Reshaping an antibody interface against an excisionase family protein

The target is a small DNA binding protein of the excisionase family, from Rhodobacterales. The site lies mainly along its C-terminal helix and the neighbouring loops, and the binder is an antibody Fv.

Target sequence: MPSQINKTSNKPRTLLTVRQVAELDNCSEKTVRRAIAAGLLEALRVGPGGRLLRIDPAAHAAYRQAQNW

Starting design: VH: EVQLVQSGAEVKKPGASVKVSCKASGYTFKYHALHWVRQAPGQGLEWIGGILPLLDITKYRQKFQGRVTMTADTSTSTVYMELSSLRSEDTAVYYCARLREPVLRFYPYNDTAVWGQGTLVTVSS VL: DVQVTQSPSSLSASVGDRVTITCRSSQSLLDSDGYNLLSWYLHKPGKAPQLLIYEASNRDSGVPDRFSGSGSGTDFTLTISSLQPEDFATYYCMQSRYSPLTFGQGTKVEIK

Computed backbone of the complex, before any changes:
Amino acid sequence: MPSQINKTSNKPRTLLTVRQVAELDNCSEKTVRRAIAAGLLEALRVGPGGRLLRIDPAAHAAYRQAQNW
Amino acid sequence: EVQLVQSGAEVKKPGASVKVSCKASGYTFKYHALHWVRQAPGQGLEWIGGILPLLDITKYRQKFQGRVTMTADTSTSTVYMELSSLRSEDTAVYYCARLREPVLRFYPYNDTAVWGQGTLVTVSS
Amino acid sequence: DVQVTQSPSSLSASVGDRVTITCRSSQSLLDSDGYNLLSWYLHKPGKAPQLLIYEASNRDSGVPDRFSGSGSGTDFTLTISSLQPEDFATYYCMQSRYSPLTFGQGTKVEIK
């Protein structure tokens, strides 16, 4: 696990969990997982067996941009 | 430095098509929407549509639906707008633009608005 | 489509004048996060539009302090506190809360 060092950083880059995205978007985790499965929200598969999902904040921001169109 | 550089002016006949390019630099291309806006002579600004290069998600203003196609090439960081079945009313300066998006304020990269220099498209018989 | 209507359509002013332009939206532009998705642009012939104000009241980087934006919901105002020679241009509001994105018809600011 990479350590988080934030004393002098302007804005550290932290990957989001499905739960965190759901909280940010005020929706269920199931909704987030459906968006990932539909190819609307880019996610990384990490961990043994690729079962854990992580979302780059930039990919989440891109997903949210298109929501307003 | 974020830049959007457009292809040069075009002269077309009615019924033809035009394809205008917009090359982006200085930011992570695939994560930012690009929009197309035009201004006909003596008229105001008119939004045509937008594209999010991530997954080629597009939206077009209804009046252009069926005549406009926007595409993105992530390998060259270039967006294209093709407008078909041209009419004299399509004579305009066409701009590509990256707009400020409120959702982007949470990220450690430049979120400023940037406009291309514009491309004059003239449709005349 | 959400209509945004500017007033006046044109005005004549002298250098040093205070100029006020209004933009009225047919629907509220206040989003669920509390942001008014209304921008002001300056546009001169032969040049790209220049963003002045975003989210109703925030000046874009490098925009002089004489430009200010105010308003919320449906009624918005751009104010130029002391008009300068480079400010003679056409000004547009733009709403970005709803698809399609729409611009006001423009306000041409001319030298008296």
């Amino acid at each position: 696990m990479p350590s988080q060092i934030n004393k002098t950083s302007n804005k550290p880059r932290t990957l989001l969990t499905v739960r965190q995205v759901a909280e940010l978007d005020n929706c269920s985790e199931k909704t987030v997982r459906r968006a990932i499965a539909a190819g609307l929200l880019e996610a990384l598969r990490v961990g043994p067996g690729g079962r854990l999902l992580r979302i780059d904040p930039a990919a989440h921001a891109a997903y949210r941009q298109a929501q307003n169109w | 430095e974020v830049q959007l550089v457009q292809s040069g002016a075009e002269v077309k006949k009615p019924g033809a098509s035009v394809k205008v390019s917009c090359k982006a630099s200085g930011y992570t291309f695939k994560y930012h929407a690009l929009h197309w806006v035009r201004q006909a002579p003596g008229q105001g600004l008119e939004w045509i549509g937008g594209i999010l290069p991530l997954l080629d998600i597009t939206k077009y203003r209804q009046k252009f639906q069926g005549r406009v196609t926007m595409t993105a090439d992530t390998s060259t960081s270039t967006v294209y707008m093709e407008l078909s079945s041209l009419r004299s009313e399509d004579t305009a300066v066409y701009y590509c633009a990256r707009l400020r998006e409120p959702v982007l304020r949470f990220y450690p990269y430049n979120d400023t608005a940037v406009w291309g220099q514009g491309t004059l498209v003239t449709v005349s018989s | 489509d959400v209509q945004v209507t500017q007033s006046p359509s044109s005005l004549s002013a002298s250098v040093g004048d205070r100029v006020t332009i209004t933009c009225r939206s047919s629907q509220s532009l206040l989003d669920s996060d509390g942001y008014n998705l209304l921008s002001w642009y300056l546009h001169k012939p032969g040049k790209a539009p220049q963003l002045l104000i975003y989210e109703a009241s925030n000046r874009d980087s490098g925009v002089p302090d004489r430009f200010s934006g105010s308003g919320s919901g449906t009624d918005f105002t751009l104010t130029i506190s002391s008009l300068q020679p480079e400010d003679f241009a056409t000004y547009y509001c733009m709403q970005s809360r709803y698809s399609p994105l729409t611009f006001g018809q423009g306000t041409k600011v001319e030298i008296k």

All structures and binding effects described here are computed predictions, not laboratory measurements. Numbering runs sequentially along each chain, without an antibody numbering scheme. Binder residues are marked heavy or light, and unmarked residues belong to the target.

At the start, heavy K30 and heavy Y31 in CDR-H1 make polar contacts with E42. CDR-H2 lies against L40, E42, A66 and the terminal W69, while CDR-H3 covers the helix from P57 to Q65. Light D33 forms a salt bridge with R64.

Trial 1 substitutes I to L at heavy position 57, and the modelled complex is about equally stable. In CDR-H2, isoleucine rests against A66, whereas leucine also reaches W69. The backbones of heavy L57 and heavy T58 gain hydrogen bonds to W69 as heavy K59 loses its own, so the changes may cancel. The starting design stays.

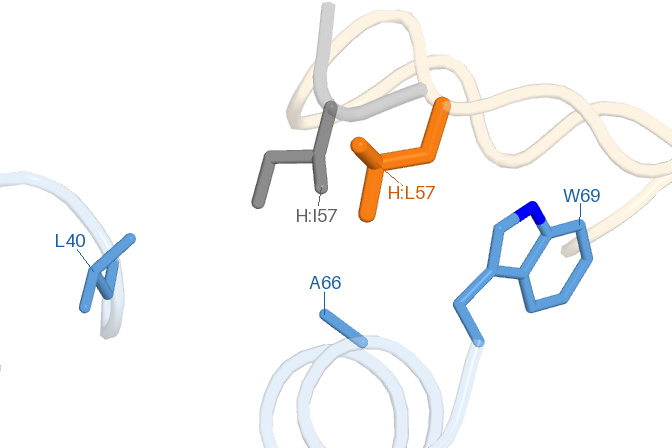
I to L at heavy position 57, with the old side chain gray, the new one orange and target L40, A66 and W69 blue. The close-ups each come from a single predicted structure, whose polar contacts are dashed; the text follows the consensus of the predictions, so the two can differ.

Trial 2 tries L to M at heavy position 52; predicted binding holds steady. This CDR-H2 leucine touches A66 and W69. The longer methionine extends to A62 and Q65 as well, but heavy Y31 loses contact with A62. The wider reach brings no net benefit, and leucine remains.

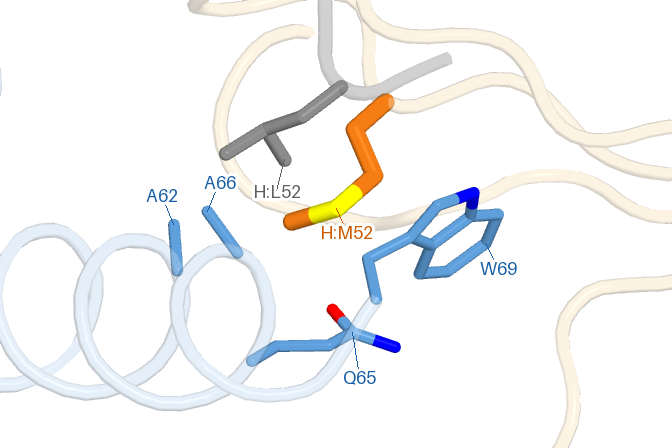
L to M at heavy position 52, with target A62, Q65, A66 and W69.

The trial 3 variant, K to Y at heavy position 59, is one to drop: it is predicted to bind far worse. The CDR-H2 lysine lies against W69 and hydrogen bonds to its backbone. With tyrosine the binder cannot be placed reliably on the target, so there are no new contacts to explain the loss.

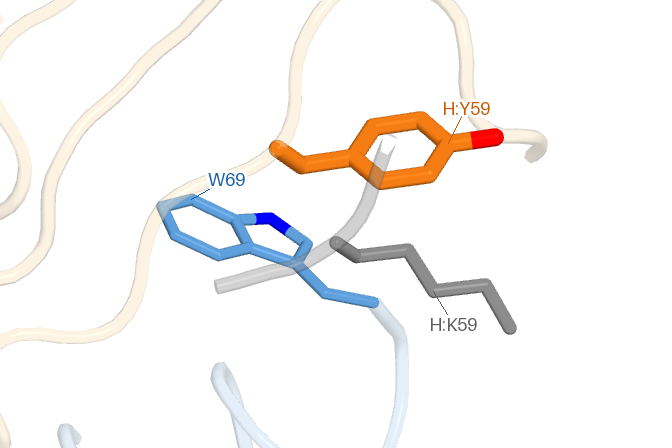
K to Y at heavy position 59, with target W69.

Trial 4, E to N at heavy position 101, strengthens the predicted interaction. The CDR-H3 glutamate leans on Q65, while asparagine sits against A61 and hydrogen bonds to its backbone. The binder also shifts: heavy Y107 reaches L16 and L24, heavy Y31 trades A62 for D56, heavy L52 leaves W69 and heavy I57 leaves A66. A shorter, neutral side chain may fit closer to the helix, although so much moves that no single contact can take the credit. This becomes the best design so far.

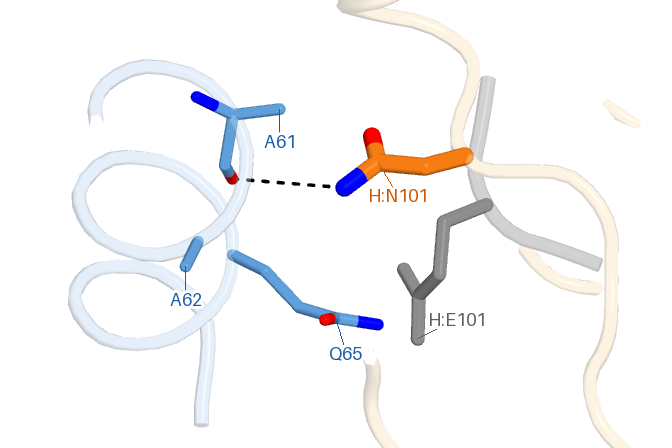
E to N at heavy position 101, with target A61, A62 and Q65.

In trial 5, Y to R at heavy position 107 gives, by the model's reckoning, a weaker binder than the best design so far. The CDR-H3 tyrosine nestles among L16, L24 and P57 and hydrogen bonds to H60. Arginine keeps only P57, and heavy Y31 loses D56. A flexible, charged side chain probably suits this nonpolar patch poorly, and tyrosine stays.

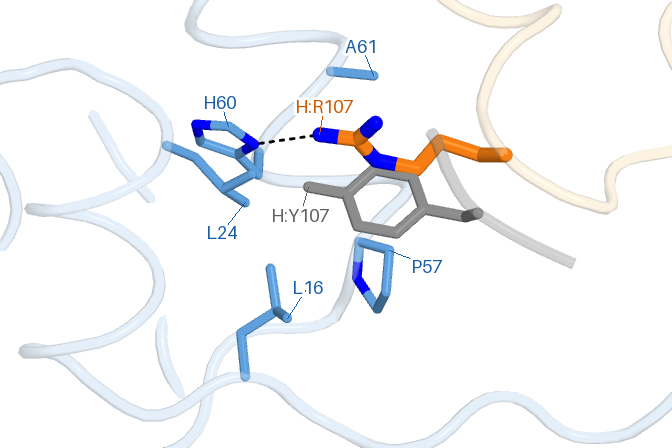
Y to R at heavy position 107, with target L16, L24, P57 and H60.

Trial 6 returns to I to L at heavy position 57, and the computed complex is more stable. In the shifted pose isoleucine touches only W69, while leucine spans both A66 and W69. Heavy L52 regains W69, and the backbone of heavy T58 hydrogen bonds to it. Leucine is carried forward. The same substitution is neutral before heavy N101 is present, which shows how the value of a side chain depends on the rest of the design.

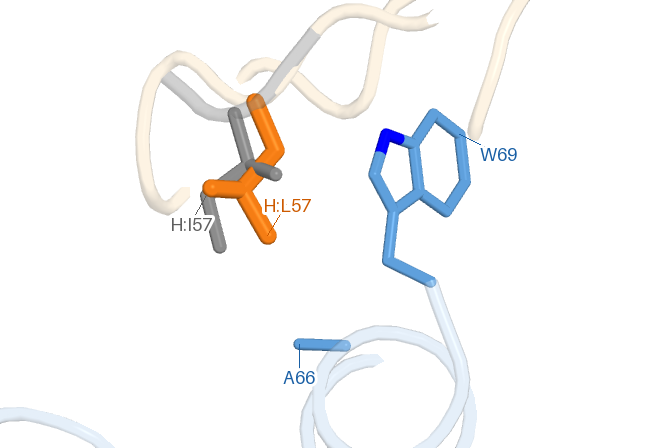
I to L at heavy position 57, with target A66 and W69.

Trial 7 tries L to A at heavy position 104; binding drops sharply, per the model. The CDR-H3 leucine covers A61, which alanine scarcely reaches. The pose moves, bringing heavy H35 and light S99 onto W69 and giving the heavy A33 backbone a hydrogen bond to Q65. Meanwhile heavy Y31 loses its packing with E42 and D56, and heavy L52 leaves A66. Because A61 offers only a methyl group, the binder probably has to supply the bulk here. Leucine is retained.

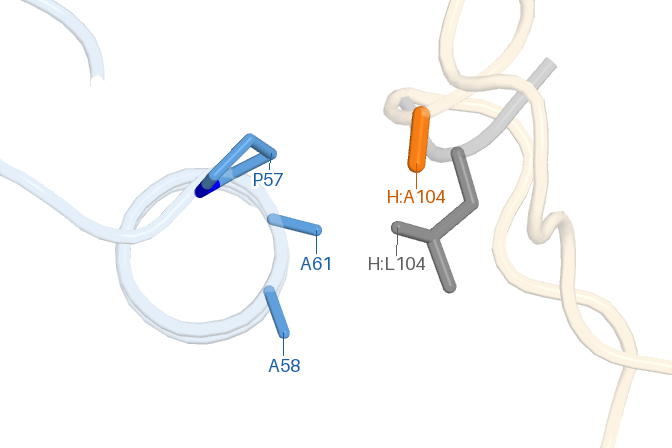
L to A at heavy position 104, with target P57, A58 and A61.

The trial 8 variant, Y to F at heavy position 107, brings neither gain nor loss in predicted binding. Phenylalanine holds L16 and P57 but gives up L24 and the hydrogen bond to H60. The bond from heavy N101 to the A61 backbone also disappears. Neither bond seems essential, and the ring appears to do most of the work at this position. The design keeps tyrosine.

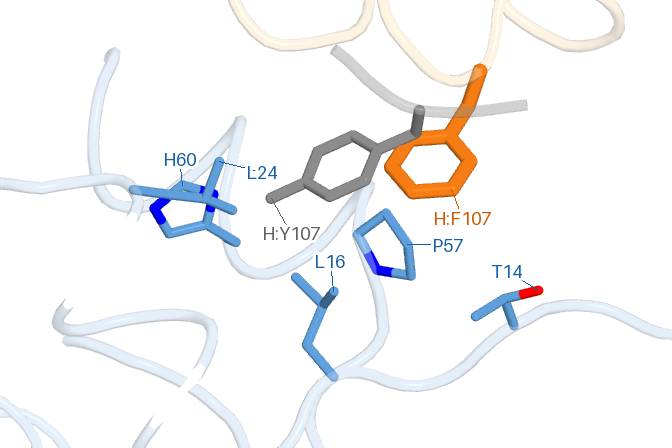
Y to F at heavy position 107, with target L16, L24, P57 and H60.

Trial 9, Y to N at heavy position 107, greatly weakens the modelled interaction and is rejected. Asparagine loses L16, L24 and H60 and only grazes P57 and A61. Heavy Y109 picks up P57, while heavy V103 loses A61. Read alongside arginine and phenylalanine, this suggests that the patch needs a large, mostly nonpolar surface, which a small amide supplies least well.

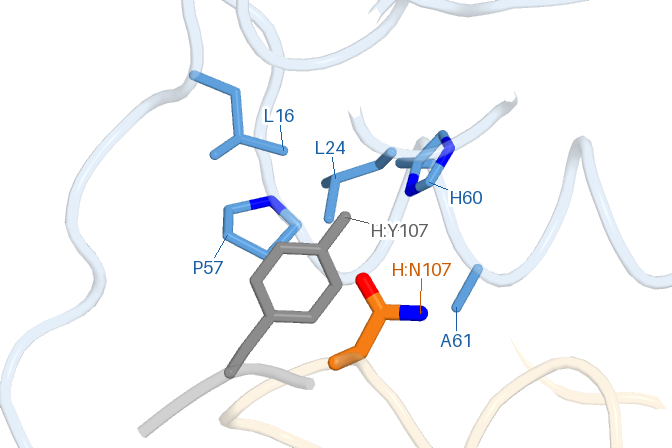
Y to N at heavy position 107, with target L16, L24, P57, H60 and A61.

In trial 10, I to V at heavy position 51 yields a binder computed to be about as good as the best design so far. Either side chain in this CDR-H2 position merely brushes W69, so the interface hardly changes. Isoleucine stays.

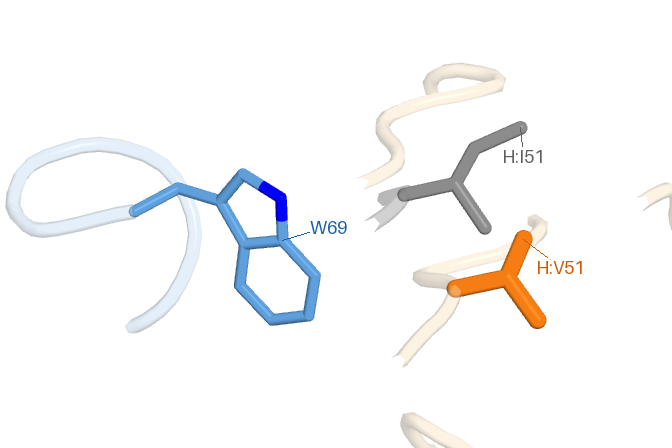
I to V at heavy position 51, with target W69.

Following Y to L at heavy position 109 in trial 11, the predicted complex is about as stable as before. The CDR-H3 tyrosine contacts R13 and A58, and leucine keeps just R13. The ring and its contact with A58 seem dispensable, but with no gain the substitution is set aside.

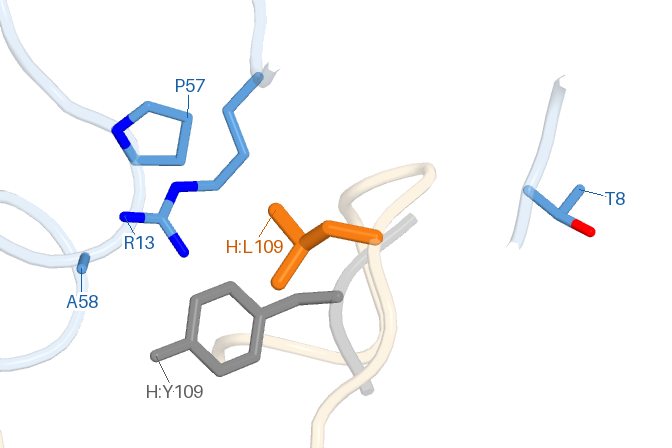
Y to L at heavy position 109, with target R13, P57 and A58.

Trial 12 tries V to Y at heavy position 103; predicted binding rises. Valine, in CDR-H3, touches A61 and R64. Tyrosine preserves both, adds Q65 and hydrogen bonds to N68. These residues line one face of the helix, and the longer side chain probably helps by engaging more of it. Heavy Y103 joins the best design so far.

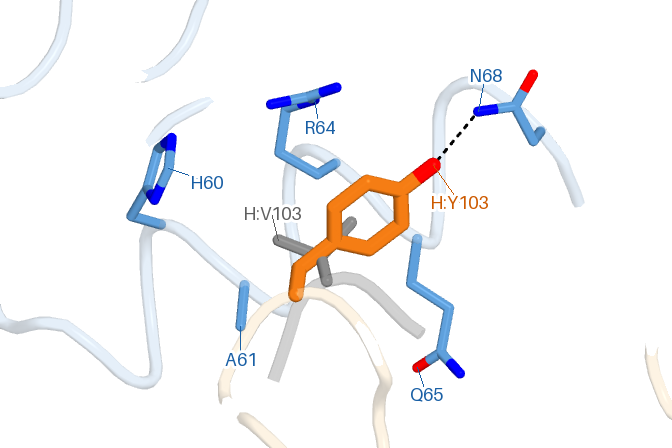
V to Y at heavy position 103, with target A61, R64, Q65 and N68.

The trial 13 variant, Y to W at heavy position 103, shows no real gain or loss in the model. Tryptophan covers A61, R64 and Q65 as tyrosine does, without the hydrogen bond to N68. That bond is therefore unlikely to be required, at least with a larger ring. Tyrosine remains.

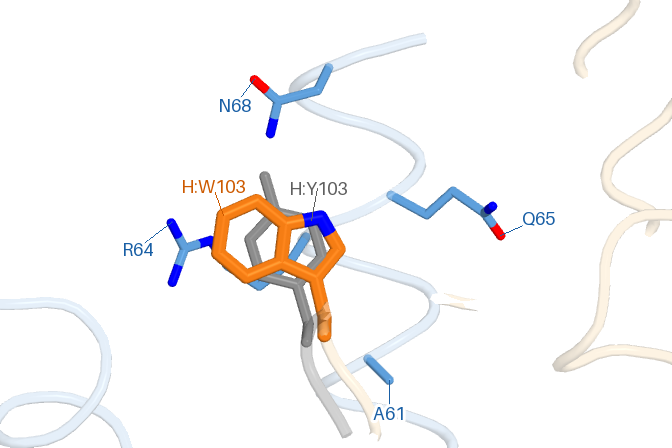
Y to W at heavy position 103, with target A61, R64, Q65 and N68.

Trial 14, Y to K at heavy position 31, severely weakens the computed interaction. The CDR-H1 tyrosine hydrogen bonds to E42 and lies across E42, D56, A58 and A59. Lysine forms a salt bridge with D56 but otherwise touches only A58. Heavy H35, heavy L54 and heavy L55 gain contacts with W69, A59 and L40 respectively, while heavy L52 leaves A66 and heavy T58 loses its bond to W69. A matching charge apparently cannot replace the broad fit of the ring, so tyrosine is kept.

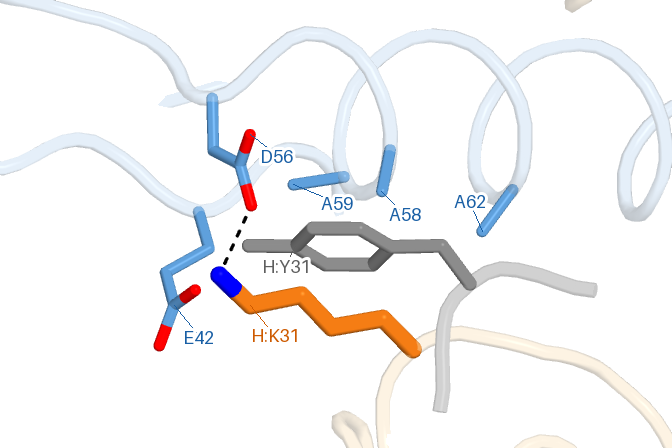
Y to K at heavy position 31, with target E42, D56, A58 and A59.

In trial 15, L to Y at heavy position 55 makes a binder predicted to be stronger than the best design so far. The CDR-H2 leucine only skims G39, L40 and A66. Tyrosine settles against L40, A62, Y63 and A66 and hydrogen bonds to the L40 backbone. It appears to fill a space between loop and helix, with its ring on nonpolar surface. The substitution is carried forward.

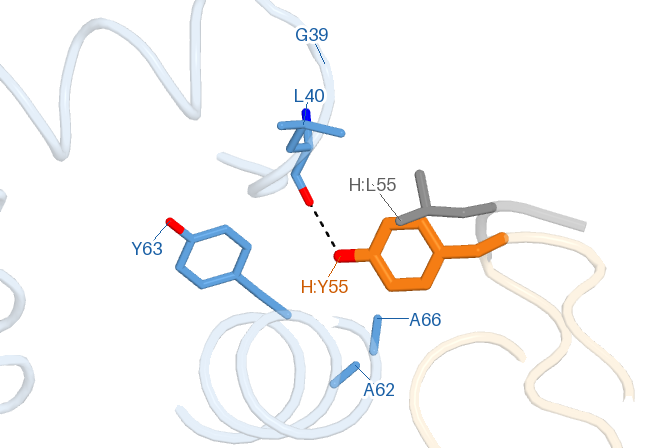
L to Y at heavy position 55, with target L40, A62, Y63 and A66.

After A to L at heavy position 113 in trial 16, the modelled stability of the complex is about the same. Neither residue makes lasting contact with the target from this part of CDR-H3. Heavy Y109 gains contact with A58 to no evident benefit, and alanine stays.

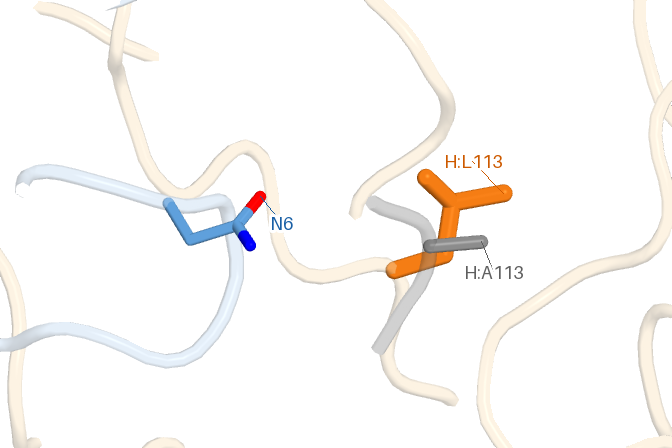
A to L at heavy position 113, with target N6.

Trial 17 tries Y to E at heavy position 103; binding holds steady, per the model. Glutamate still lies against A61 and R64 and adds a salt bridge to R64, but it loses Q65 and N68, and heavy N101 loses its bond to the A61 backbone. Charge pairing may compensate for the reduced coverage, so a ring is not the only option here. The design retains tyrosine.

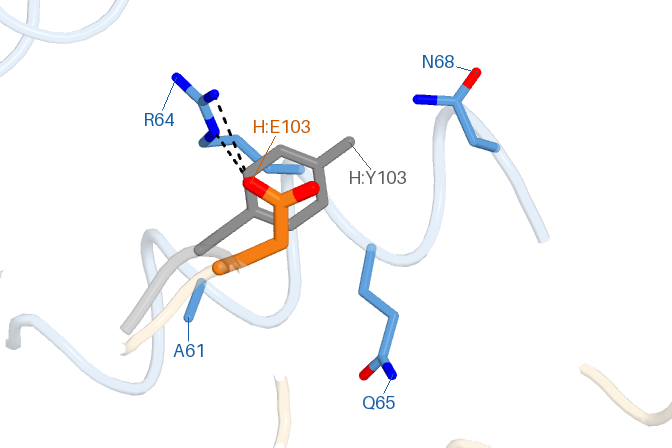
Y to E at heavy position 103, with target A61, R64, Q65 and N68.

The trial 18 variant, T to P at heavy position 58, is predicted to bind neither better nor worse. Proline has no backbone NH, and the backbone hydrogen bond from this CDR-H2 position to W69 disappears, leaving only a faint contact. The backbone of heavy L57 bonds to W69 instead, which may offset the loss. Heavy L52 gains Q65, while heavy Y55 loses Y63 and heavy L57 loses A66. Threonine stays.

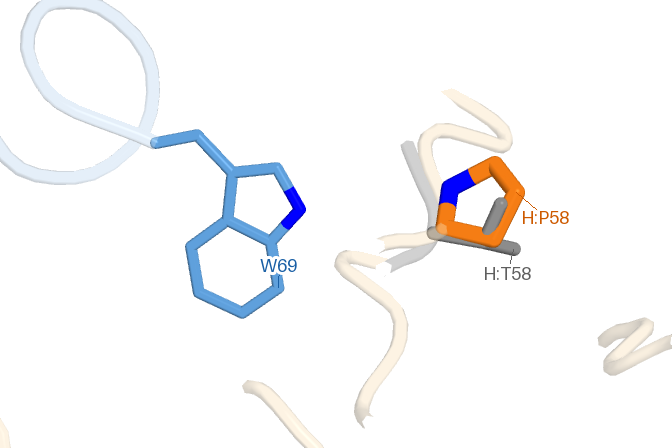
T to P at heavy position 58, with target W69.

The best design overall is that of trial 15. Its heavy chain carries L to Y at position 55, I to L at position 57, E to N at position 101 and V to Y at position 103. It is predicted to bind far better than the start, with a confidently modelled interface.

Final design: VH: EVQLVQSGAEVKKPGASVKVSCKASGYTFKYHALHWVRQAPGQGLEWIGGILPLYDLTKYRQKFQGRVTMTADTSTSTVYMELSSLRSEDTAVYYCARLRNPYLRFYPYNDTAVWGQGTLVTVSS VL: DVQVTQSPSSLSASVGDRVTITCRSSQSLLDSDGYNLLSWYLHKPGKAPQLLIYEASNRDSGVPDRFSGSGSGTDFTLTISSLQPEDFATYYCMQSRYSPLTFGQGTKVEIK

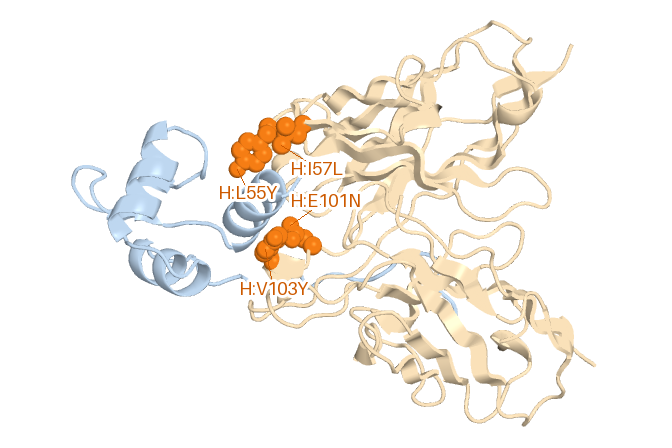
The whole final complex, with the target pale blue, the binder pale orange and the side chains that differ from the start as orange spheres.

For this target, the predictions favor a heavy chain that lays substantial side chains around the alanine-rich helix. In CDR-H3 they favor an aromatic ring at heavy 107 against L16 and P57, leucine at heavy 104 over A61, and asparagine rather than glutamate at heavy 101. Heavy 103 does best with more reach than valine, supplied either by a ring along the helix or by glutamate paired with R64. In the other loops they favor tyrosine at heavy 31 between E42 and the start of the helix, tyrosine at heavy 55 between L40 and the helix, leucine at heavy 57 across A66 and W69, and lysine at heavy 59 beside W69.

Heavy positions 51, 52, 58, 109 and 113 tolerate the substitutions tried but gain nothing from them. The predictions argue against shrinking heavy 104 to alanine, putting tyrosine at heavy 59, or exchanging the rings at heavy 31 and heavy 107 for the positively charged or small polar side chains tried there, even where a new salt bridge can form.